# Fitting a minibinder to YjaB

A methionine on a helix of the target lies where the binder's first, second and fourth helices meet it, offering them a flexible, oily side chain. The target is YjaB, a putative N-acetyltransferase from Bacillota, and the binder is an 83-residue minibinder.

Target sequence: MIKKFDKSKLDDVMAIWLETNINAHSFTPKEYWIDNFDMVKQMLPSADIYVYEESNIIKGFIGVVEQHYIAGLFVKEEYQKEGIGQKLIDYCKSRYPYLILDVFTKNKRAVNFYYNNGFIVVDERIHGDTKEMEYTMSFGKK

Starting binder: SAFAKLIALVWRFRGGRVSKRELIRAFTEAFRELVRETRGARLSRDLQRRVREFERRIREGTLRTARDAIELFQVLAELHAAR

The two are predicted to dock like this:
Amino acid sequence: MIKKFDKSKLDDVMAIWLETNINAHSFTPKEYWIDNFDMVKQMLPSADIYVYEESNIIKGFIGVVEQHYIAGLFVKEEYQKEGIGQKLIDYCKSRYPYLILDVFTKNKRAVNFYYNNGFIVVDERIHGDTKEMEYTMSFGKK
Amino acid sequence: SAFAKLIALVWRFRGGRVSKRELIRAFTEAFRELVRETRGARLSRDLQRRVREFERRIREGTLRTARDAIELFQVLAELHAAR
């Protein structure tokens, strides 16, 4: 079931954010996550957050800023093959006439996910210091 | 907006894919945009003081640390709410 984020669930959402990042970056020093955890926790209420919840377990969430910008989509690893990401993106497509996001071009899984969900590439750019390539992808019409 | 892009950048910051310097630049851009957008808004005396402090630090290039970024984000969030 998808519903809007309730502040009482902030710790549950932060645990998903932390878990997905630790699983993807197991070699990153612990203090890095501690410093960034507080910053992300302060930023989360600045977005419209929708959670997928079953049996009082939040399994994933998506954040939208300024009514159109997808800031992130996160699904707990153990639930990633249950179509939760699909359900979250479909929920946003029903709520917002236009959606836009940035994704690293090397993240082929995410790029393919958004393509399969009707997003198209509308811009491509290089991050400054890291030289990582990003796509800007959009769905719908302004 | 620069604020929205900053939030997405922070959420996607994973194991060094985005440098601290690049993150601080994103914070600075969001700050300048929000200061411009809140010109004439009623801001608390404490917020006004913190805005002036960060204007000075940005001008002088003294934003260096993760703690600087956290403190600046608090100012950004308050400016965003004041729009």

All structures and effects here come from comparing computer-modelled interfaces, not from measurement. Each design alters the incumbent, the best binder so far, and is judged against it.

## The target loop around Asp129

What happens with R21G and E22H in the binder's second helix?

Prediction: The effect is negative. Binder Arg21 and Glu22 only graze the target loop around Asp129, and the variant cannot be placed reliably. Glycine may weaken the helix, though neither change is tested alone.

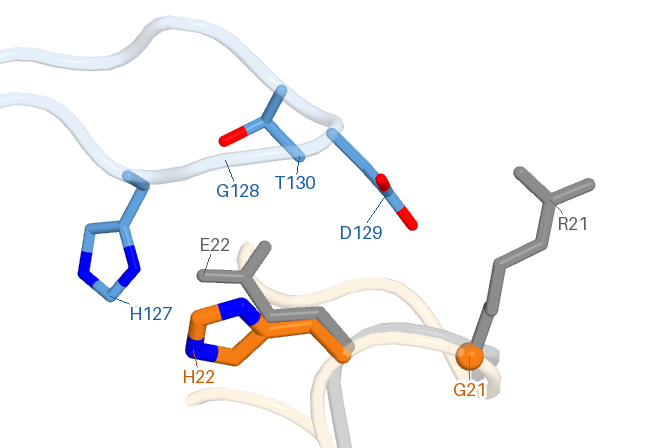
R21G and E22H laid onto the earlier pose, with old side chains gray, new ones orange, and target His127, Gly128, Asp129 and Thr130 blue. Here and below, any dashes link polar atoms that lie close in one sampled model; the description keeps to bonds found in a majority of the models.

How does the binder fare with the added positive charges of S1K and S19R?

Prediction: This pair has a negative effect. Binder Ser1 hydrogen-bonds to target Glu66, while Ser19 brushes target Asp129 and Thr130. Basic side chains might seem suited to these acidic neighbours, yet no dependable pose emerges.

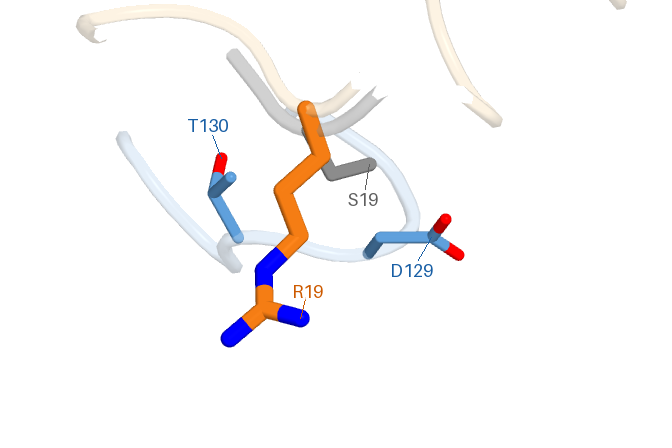
S19R overlaid on the earlier pose, beside target Asp129 and Thr130.

## The first helix and its surroundings

What follows from F3I in the first helix and R14M in the loop after it?

Prediction: The effect is neutral, so the incumbent stays. Binder Ile3 loses the contact Phe3 has with target Ser46. Position 14 leaves target His25 to pack against Trp17, Val40 and Leu44, with a backbone hydrogen bond to Trp17. The pose shifts, taking binder Ala4 off target Val65 and Tyr69, so gains and losses may cancel.

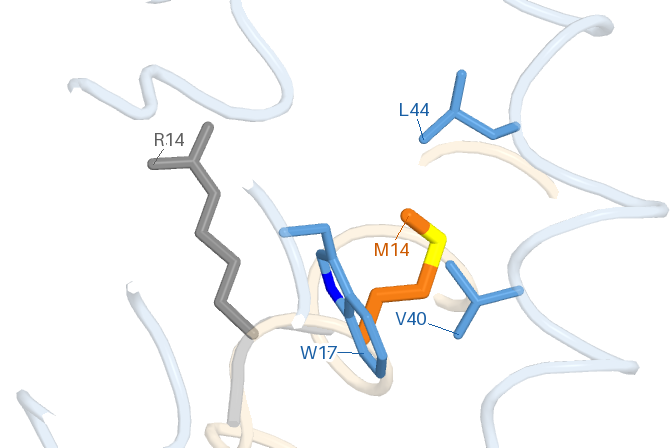
R14M with target Trp17, Val40 and Leu44, the old binder laid onto the new pose.

What about the ring-bearing replacements I7Y and R17H?

Prediction: The result is negative, with the binder's placement uncertain. In the incumbent, Ile7 rests on target Val65, while Arg17 lies against target Phe104 and makes a backbone hydrogen bond to Thr130. Tyrosine may be too bulky, or histidine too short.

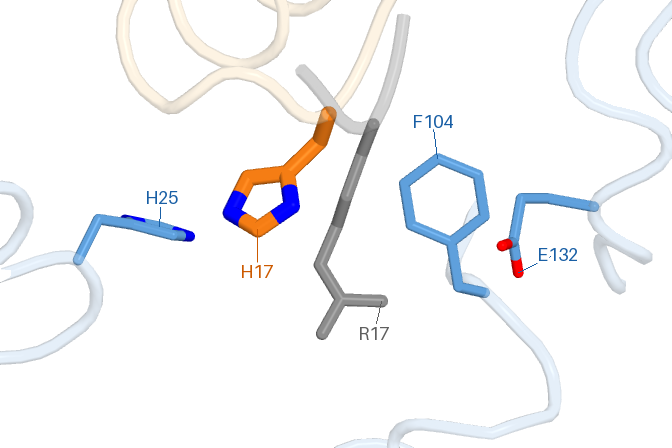
R17H on the earlier pose, near target His25, Phe104 and Glu132.

How does the interface respond to A4M and F73W?

Prediction: Their effect is negative. Binder Ala4 fits against target Val65 and Tyr69, and Phe73, on the fourth helix, against target Gln42 and Met43. Both replacements are larger, so crowding is plausible, but the pose is too uncertain to tell.

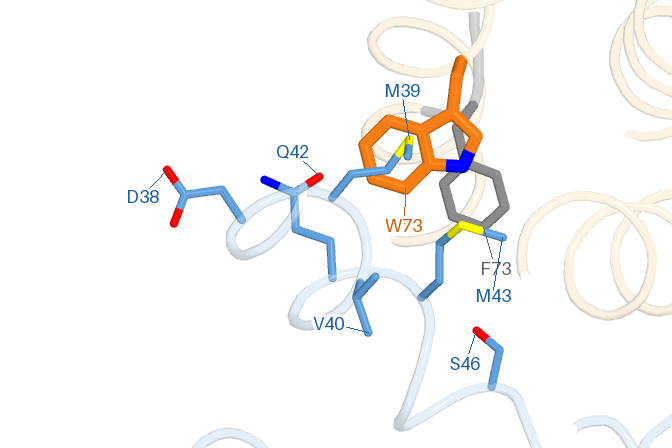
F73W with target Met39, Gln42, Met43 and Ser46.

What if A4R lengthens one side chain while W11V shortens another?

Prediction: The effect comes out negative, without a trustworthy pose. Binder Trp11 fills a largely hydrophobic target pocket that includes Leu44, Ile49, Phe61, Ala71 and Phe74. Valine probably leaves much of it empty, and arginine may fit poorly in the space of Ala4.

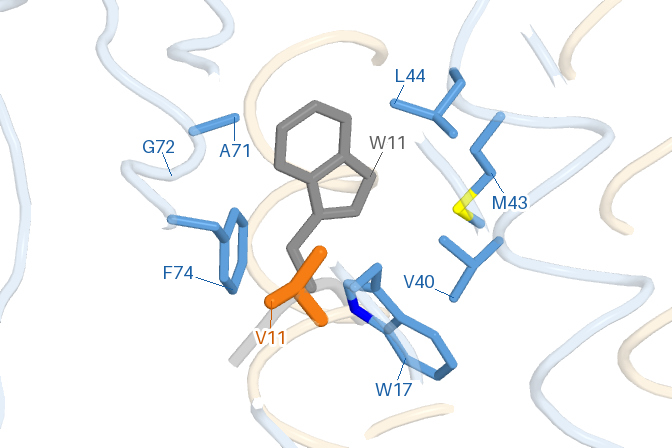
W11V on the earlier pose, among target Trp17, Leu44, Ala71 and Phe74.

Where do G15H and I70L lead?

Prediction: They have a negative effect. Binder Gly15 skims target His25, Thr28 and Trp33, and Ile70 leans on target Met39. The new contacts cannot be read reliably. Glycine allows turns that other residues resist, which may matter in this loop.

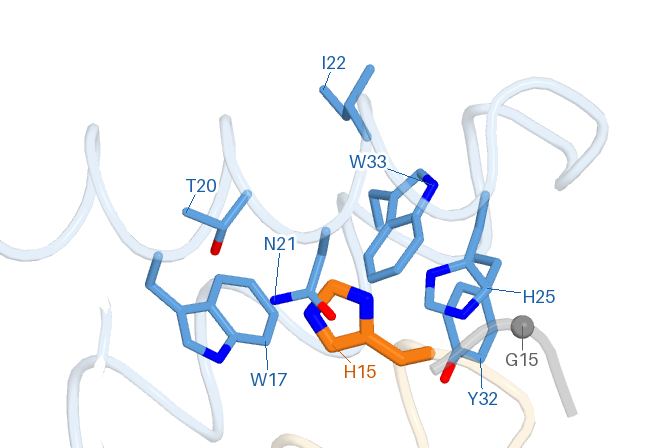
G15H on the earlier pose, near target Asn21, His25 and Trp33.

How do F3N and S19R compare with the incumbent?

Prediction: The effect is negative, and no clear binding arrangement appears. Asparagine removes the binder ring that covers target Ser46, while arginine replaces a small residue near target Asp129 and Thr130. Both designs with S19R fall behind, but neither isolates it.

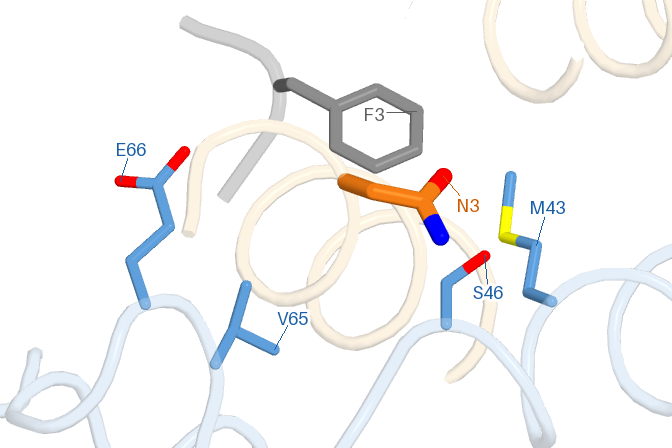
F3N on the earlier pose, with target Ser46, Val65 and Glu66.

What do the tyrosines of F3Y and L6Y bring?

Prediction: Together their effect is negative. Binder Phe3 and Leu6 lie against target Ser46 and Met43 respectively, whereas the tyrosines have no settled placement. Burying a hydroxyl without a partner is costly, which is one possible reason.

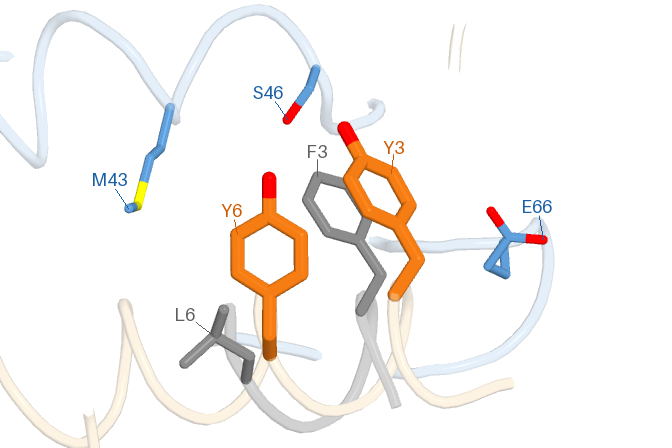
F3Y and L6Y with target Met43, Ser46 and Glu66.

What if G15Y adds a ring and F73L removes one?

Prediction: The exchange has a negative effect and leaves the pose in doubt. Tyrosine may crowd the binder loop beside target His25 and Trp33, while leucine may cover target Gln42 and Met43 less well than Phe73 does.

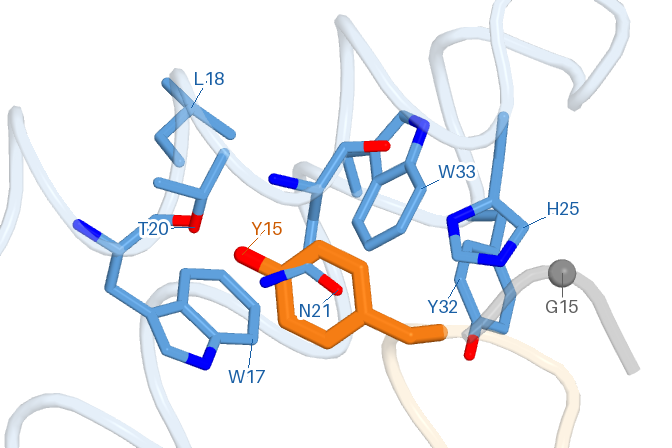
G15Y on the earlier pose, among target Trp17, His25, Tyr32 and Trp33.

How do A4I and F73Y perform?

Prediction: The effect is negative, with no firm pose to inspect. Branched isoleucine may not fit where binder Ala4 meets target Val65 and Tyr69. Tyrosine also adds a polar group to the ring beside target Met43.

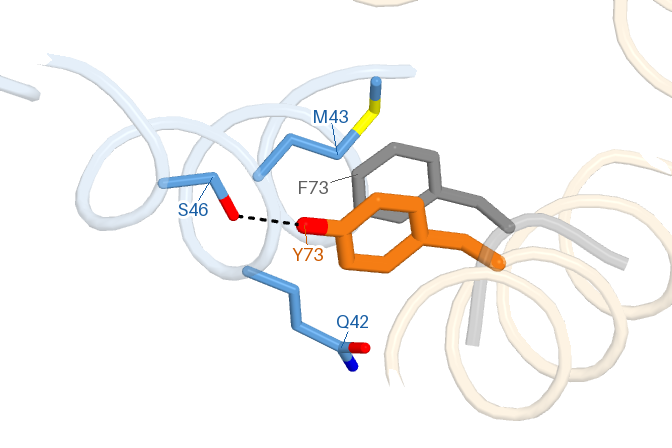
F73Y with target Gln42, Met43 and Ser46.

What comes of the modest changes A8V and V18T?

Prediction: A negative effect follows, and the binder's position becomes unclear. Binder Ala8 sits against target Tyr69 and Ala71, while Val18 has no consistent target partner. A tight fit at position 8 could explain this, although threonine might also disturb the loop.

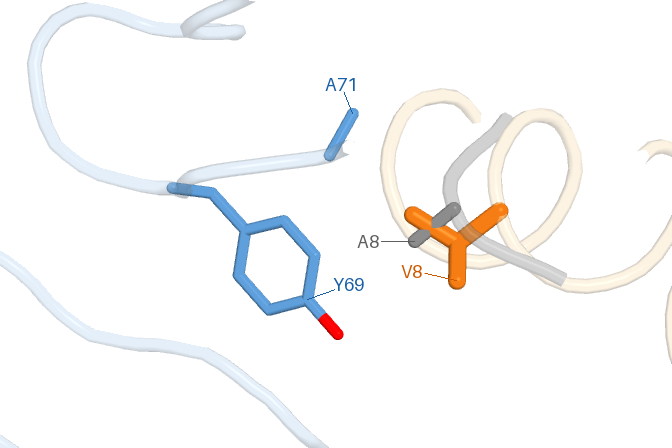
A8V on the earlier pose, against target Tyr69 and Ala71.

What happens when A4K introduces a charge and R14N removes one?

Prediction: The effect is negative. Binder Ala4 normally meets target Val65 and Tyr69, and Arg14 meets target His25, but their replacements cannot be located with confidence. Every enlargement of Ala4 has fared worse, suggesting limited room, though each comes with another change.

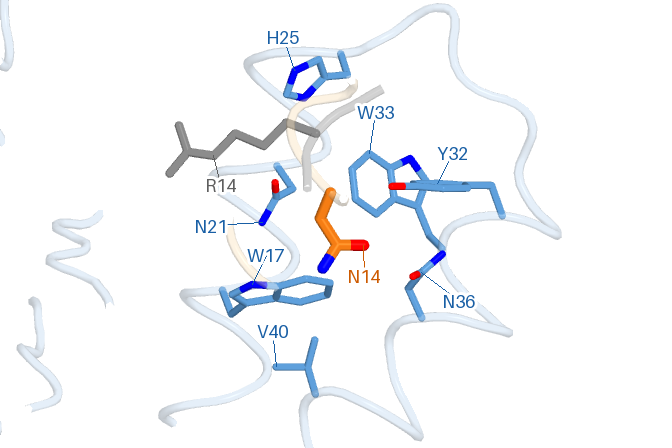
R14N on the earlier pose, near target Trp17, His25 and Trp33.

## The target surface around Met39 and the nearby pocket

How do the aromatic additions L9Y and Q74F fare?

Prediction: Their effect is negative, and the model finds no convincing pose. Binder Leu9 has no lasting target contact and Gln74 only brushes target Gln42, so the contacts do not explain this result.

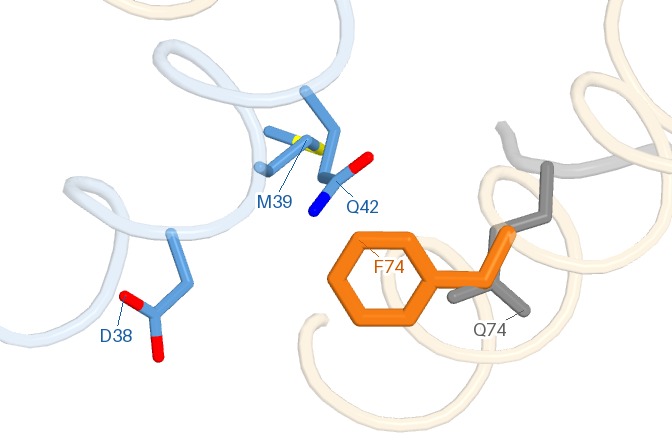
Q74F near target Asp38, Met39 and Gln42.

What do F27H in the second helix and A66N in the fourth do?

Prediction: The effect is strongly positive, and this design becomes the incumbent. Binder Ala66 has no regular target contact, but Asn66 hydrogen-bonds to target Asn36 and packs against Met39. Binder His27 only grazes target Met39 and Met43, where Phe27 sits firmly.

Elsewhere, binder Ile7 gains target Met43, and Val10 and Trp11 gain target Val40. Trp11 loses target Phe61, and Arg17 its bond to target Thr130. The new amide may anchor the fourth helix while the smaller ring lets the first settle, but the credit belongs to the pair.

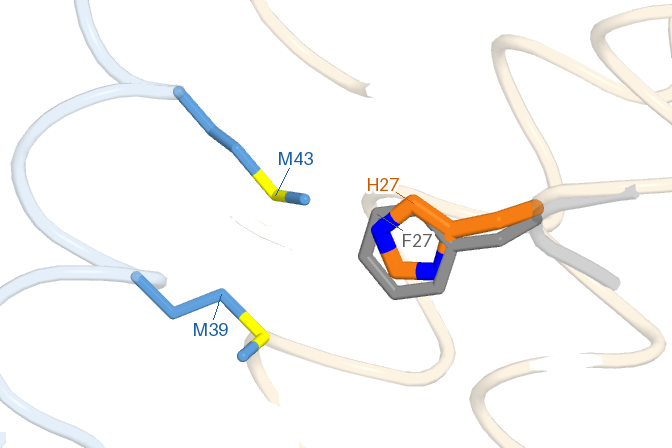
F27H beside target Met39 and Met43.

With His27 and Asn66 in place, what follows from W11F and F13Q?

Prediction: The effect is positive, and both changes carry forward. Binder Phe11 keeps the backbone hydrogen bond to target Trp17 and the packing against Val40, Met43, Leu44, Ala47, Ala71 and Phe74, giving up Ile49 and Gly63. A smaller aromatic ring therefore seems sufficient.

Binder Gln13 loses the contacts of Phe13 with target Trp17 and Val40, stays against Tyr32, Trp33 and Asn36, and adds a hydrogen bond to Tyr32. The design advances despite losing hydrogen bonds to target His127 and Asp129.

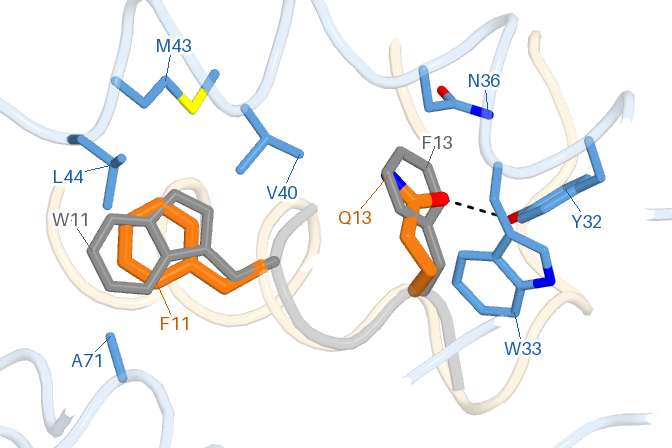
W11F and F13Q with target Tyr32, Trp33, Val40, Leu44 and Ala71.

How does this incumbent take V10W and I70R?

Prediction: The effect is negative, so neither is kept. Binder Trp10 retains target Met39 and Met43 but trades Val40 for Asn36. Arg70 gains a backbone hydrogen bond to target Gln42 and loses the packing of Ile70 against Asp38. Binder Leu23 and Asn66 both come off target Met39, suggesting that the added bulk unsettles their fit.

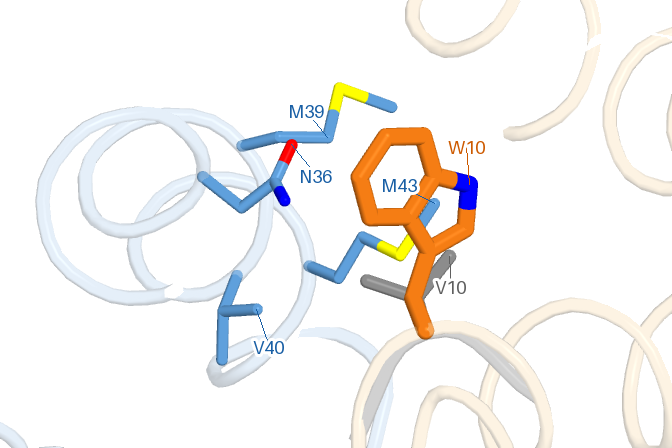
V10W with target Asn36, Met39, Val40 and Met43.

What if Q13G removes a side chain while A69L extends another?

Prediction: A positive effect makes this the incumbent. Binder Leu69 packs against target Met39, which Ala69 hardly reaches. Gly13 gives up the hydrogen bond to target Tyr32 and only skims Tyr32 and Trp33, and binder Leu23 leaves Met39. Leucine suits the oily methionine, and glycine may relax the loop, so either could contribute.

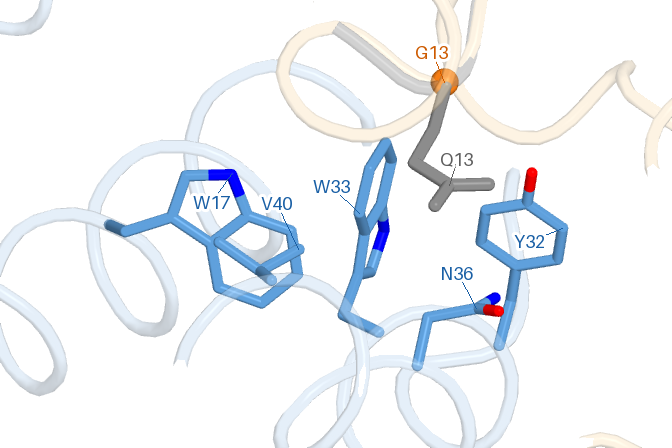
Q13G near target Trp17, Tyr32, Trp33 and Asn36.

What results from the charged replacements L23E and F73R?

Prediction: The effect is strongly negative, and the incumbent stands. Binder position 23 makes only glancing contact before and after. Arg73 hydrogen-bonds to target Gln42 and lies against Met39 and Met43, where its charge may be less welcome than the ring of Phe73. Binder Leu6 also loses target Met43, and Arg12 loses its hydrogen bonds to the backbone of target Ile70 and Ala71.

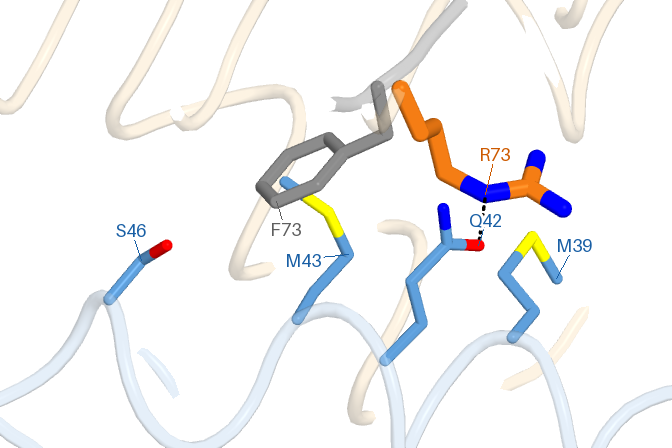
F73R with target Met39, Gln42, Met43 and Ser46.

## The whole interface

The best design carries W11F, F13G, F27H, A66N and A69L. Their combined predicted effect is strongly positive relative to the start, and the interface is modelled with confidence.

Final binder: SAFAKLIALVFRGRGGRVSKRELIRAHTEAFRELVRETRGARLSRDLQRRVREFERRIREGTLRTNRDLIELFQVLAELHAAR

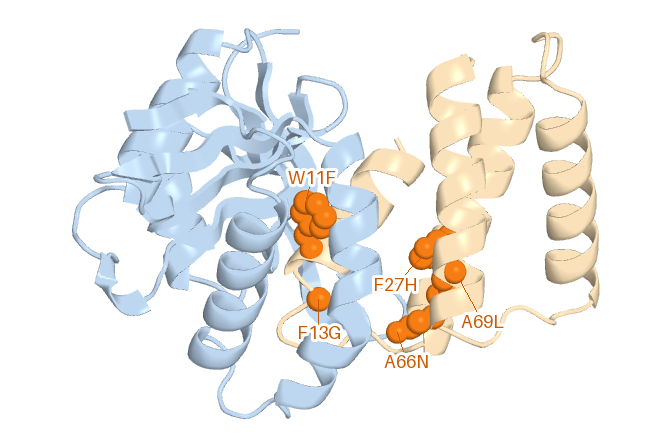
The final complex, with the target pale blue, the binder pale orange and side chains that differ from the start as orange spheres.

The predictions favor a closely fitted, hydrophobic first helix. It has an aromatic residue at binder position 11 for the target pocket of Val40, Met43, Leu44 and Ala71, alanines at 4 and 8 against target Tyr69, and aliphatic side chains at 6, 7 and 10. Binder Arg12 adds hydrogen bonds to the target backbone, and glycines at 13 and 15 appear to suit the following loop.

Along target Asp35 to Met43, they favor a small polar amide at binder position 66 together with histidine at 27, aliphatic Leu69 and Ile70 against target Met39, and Phe73 over target Gln42 and Met43.

They disfavor designs with extra bulk at binder positions 4, 8, 10 or 15, a small side chain at 11, or any tested replacement of Phe73. Because the changes come in pairs, these preferences for single positions remain inferences.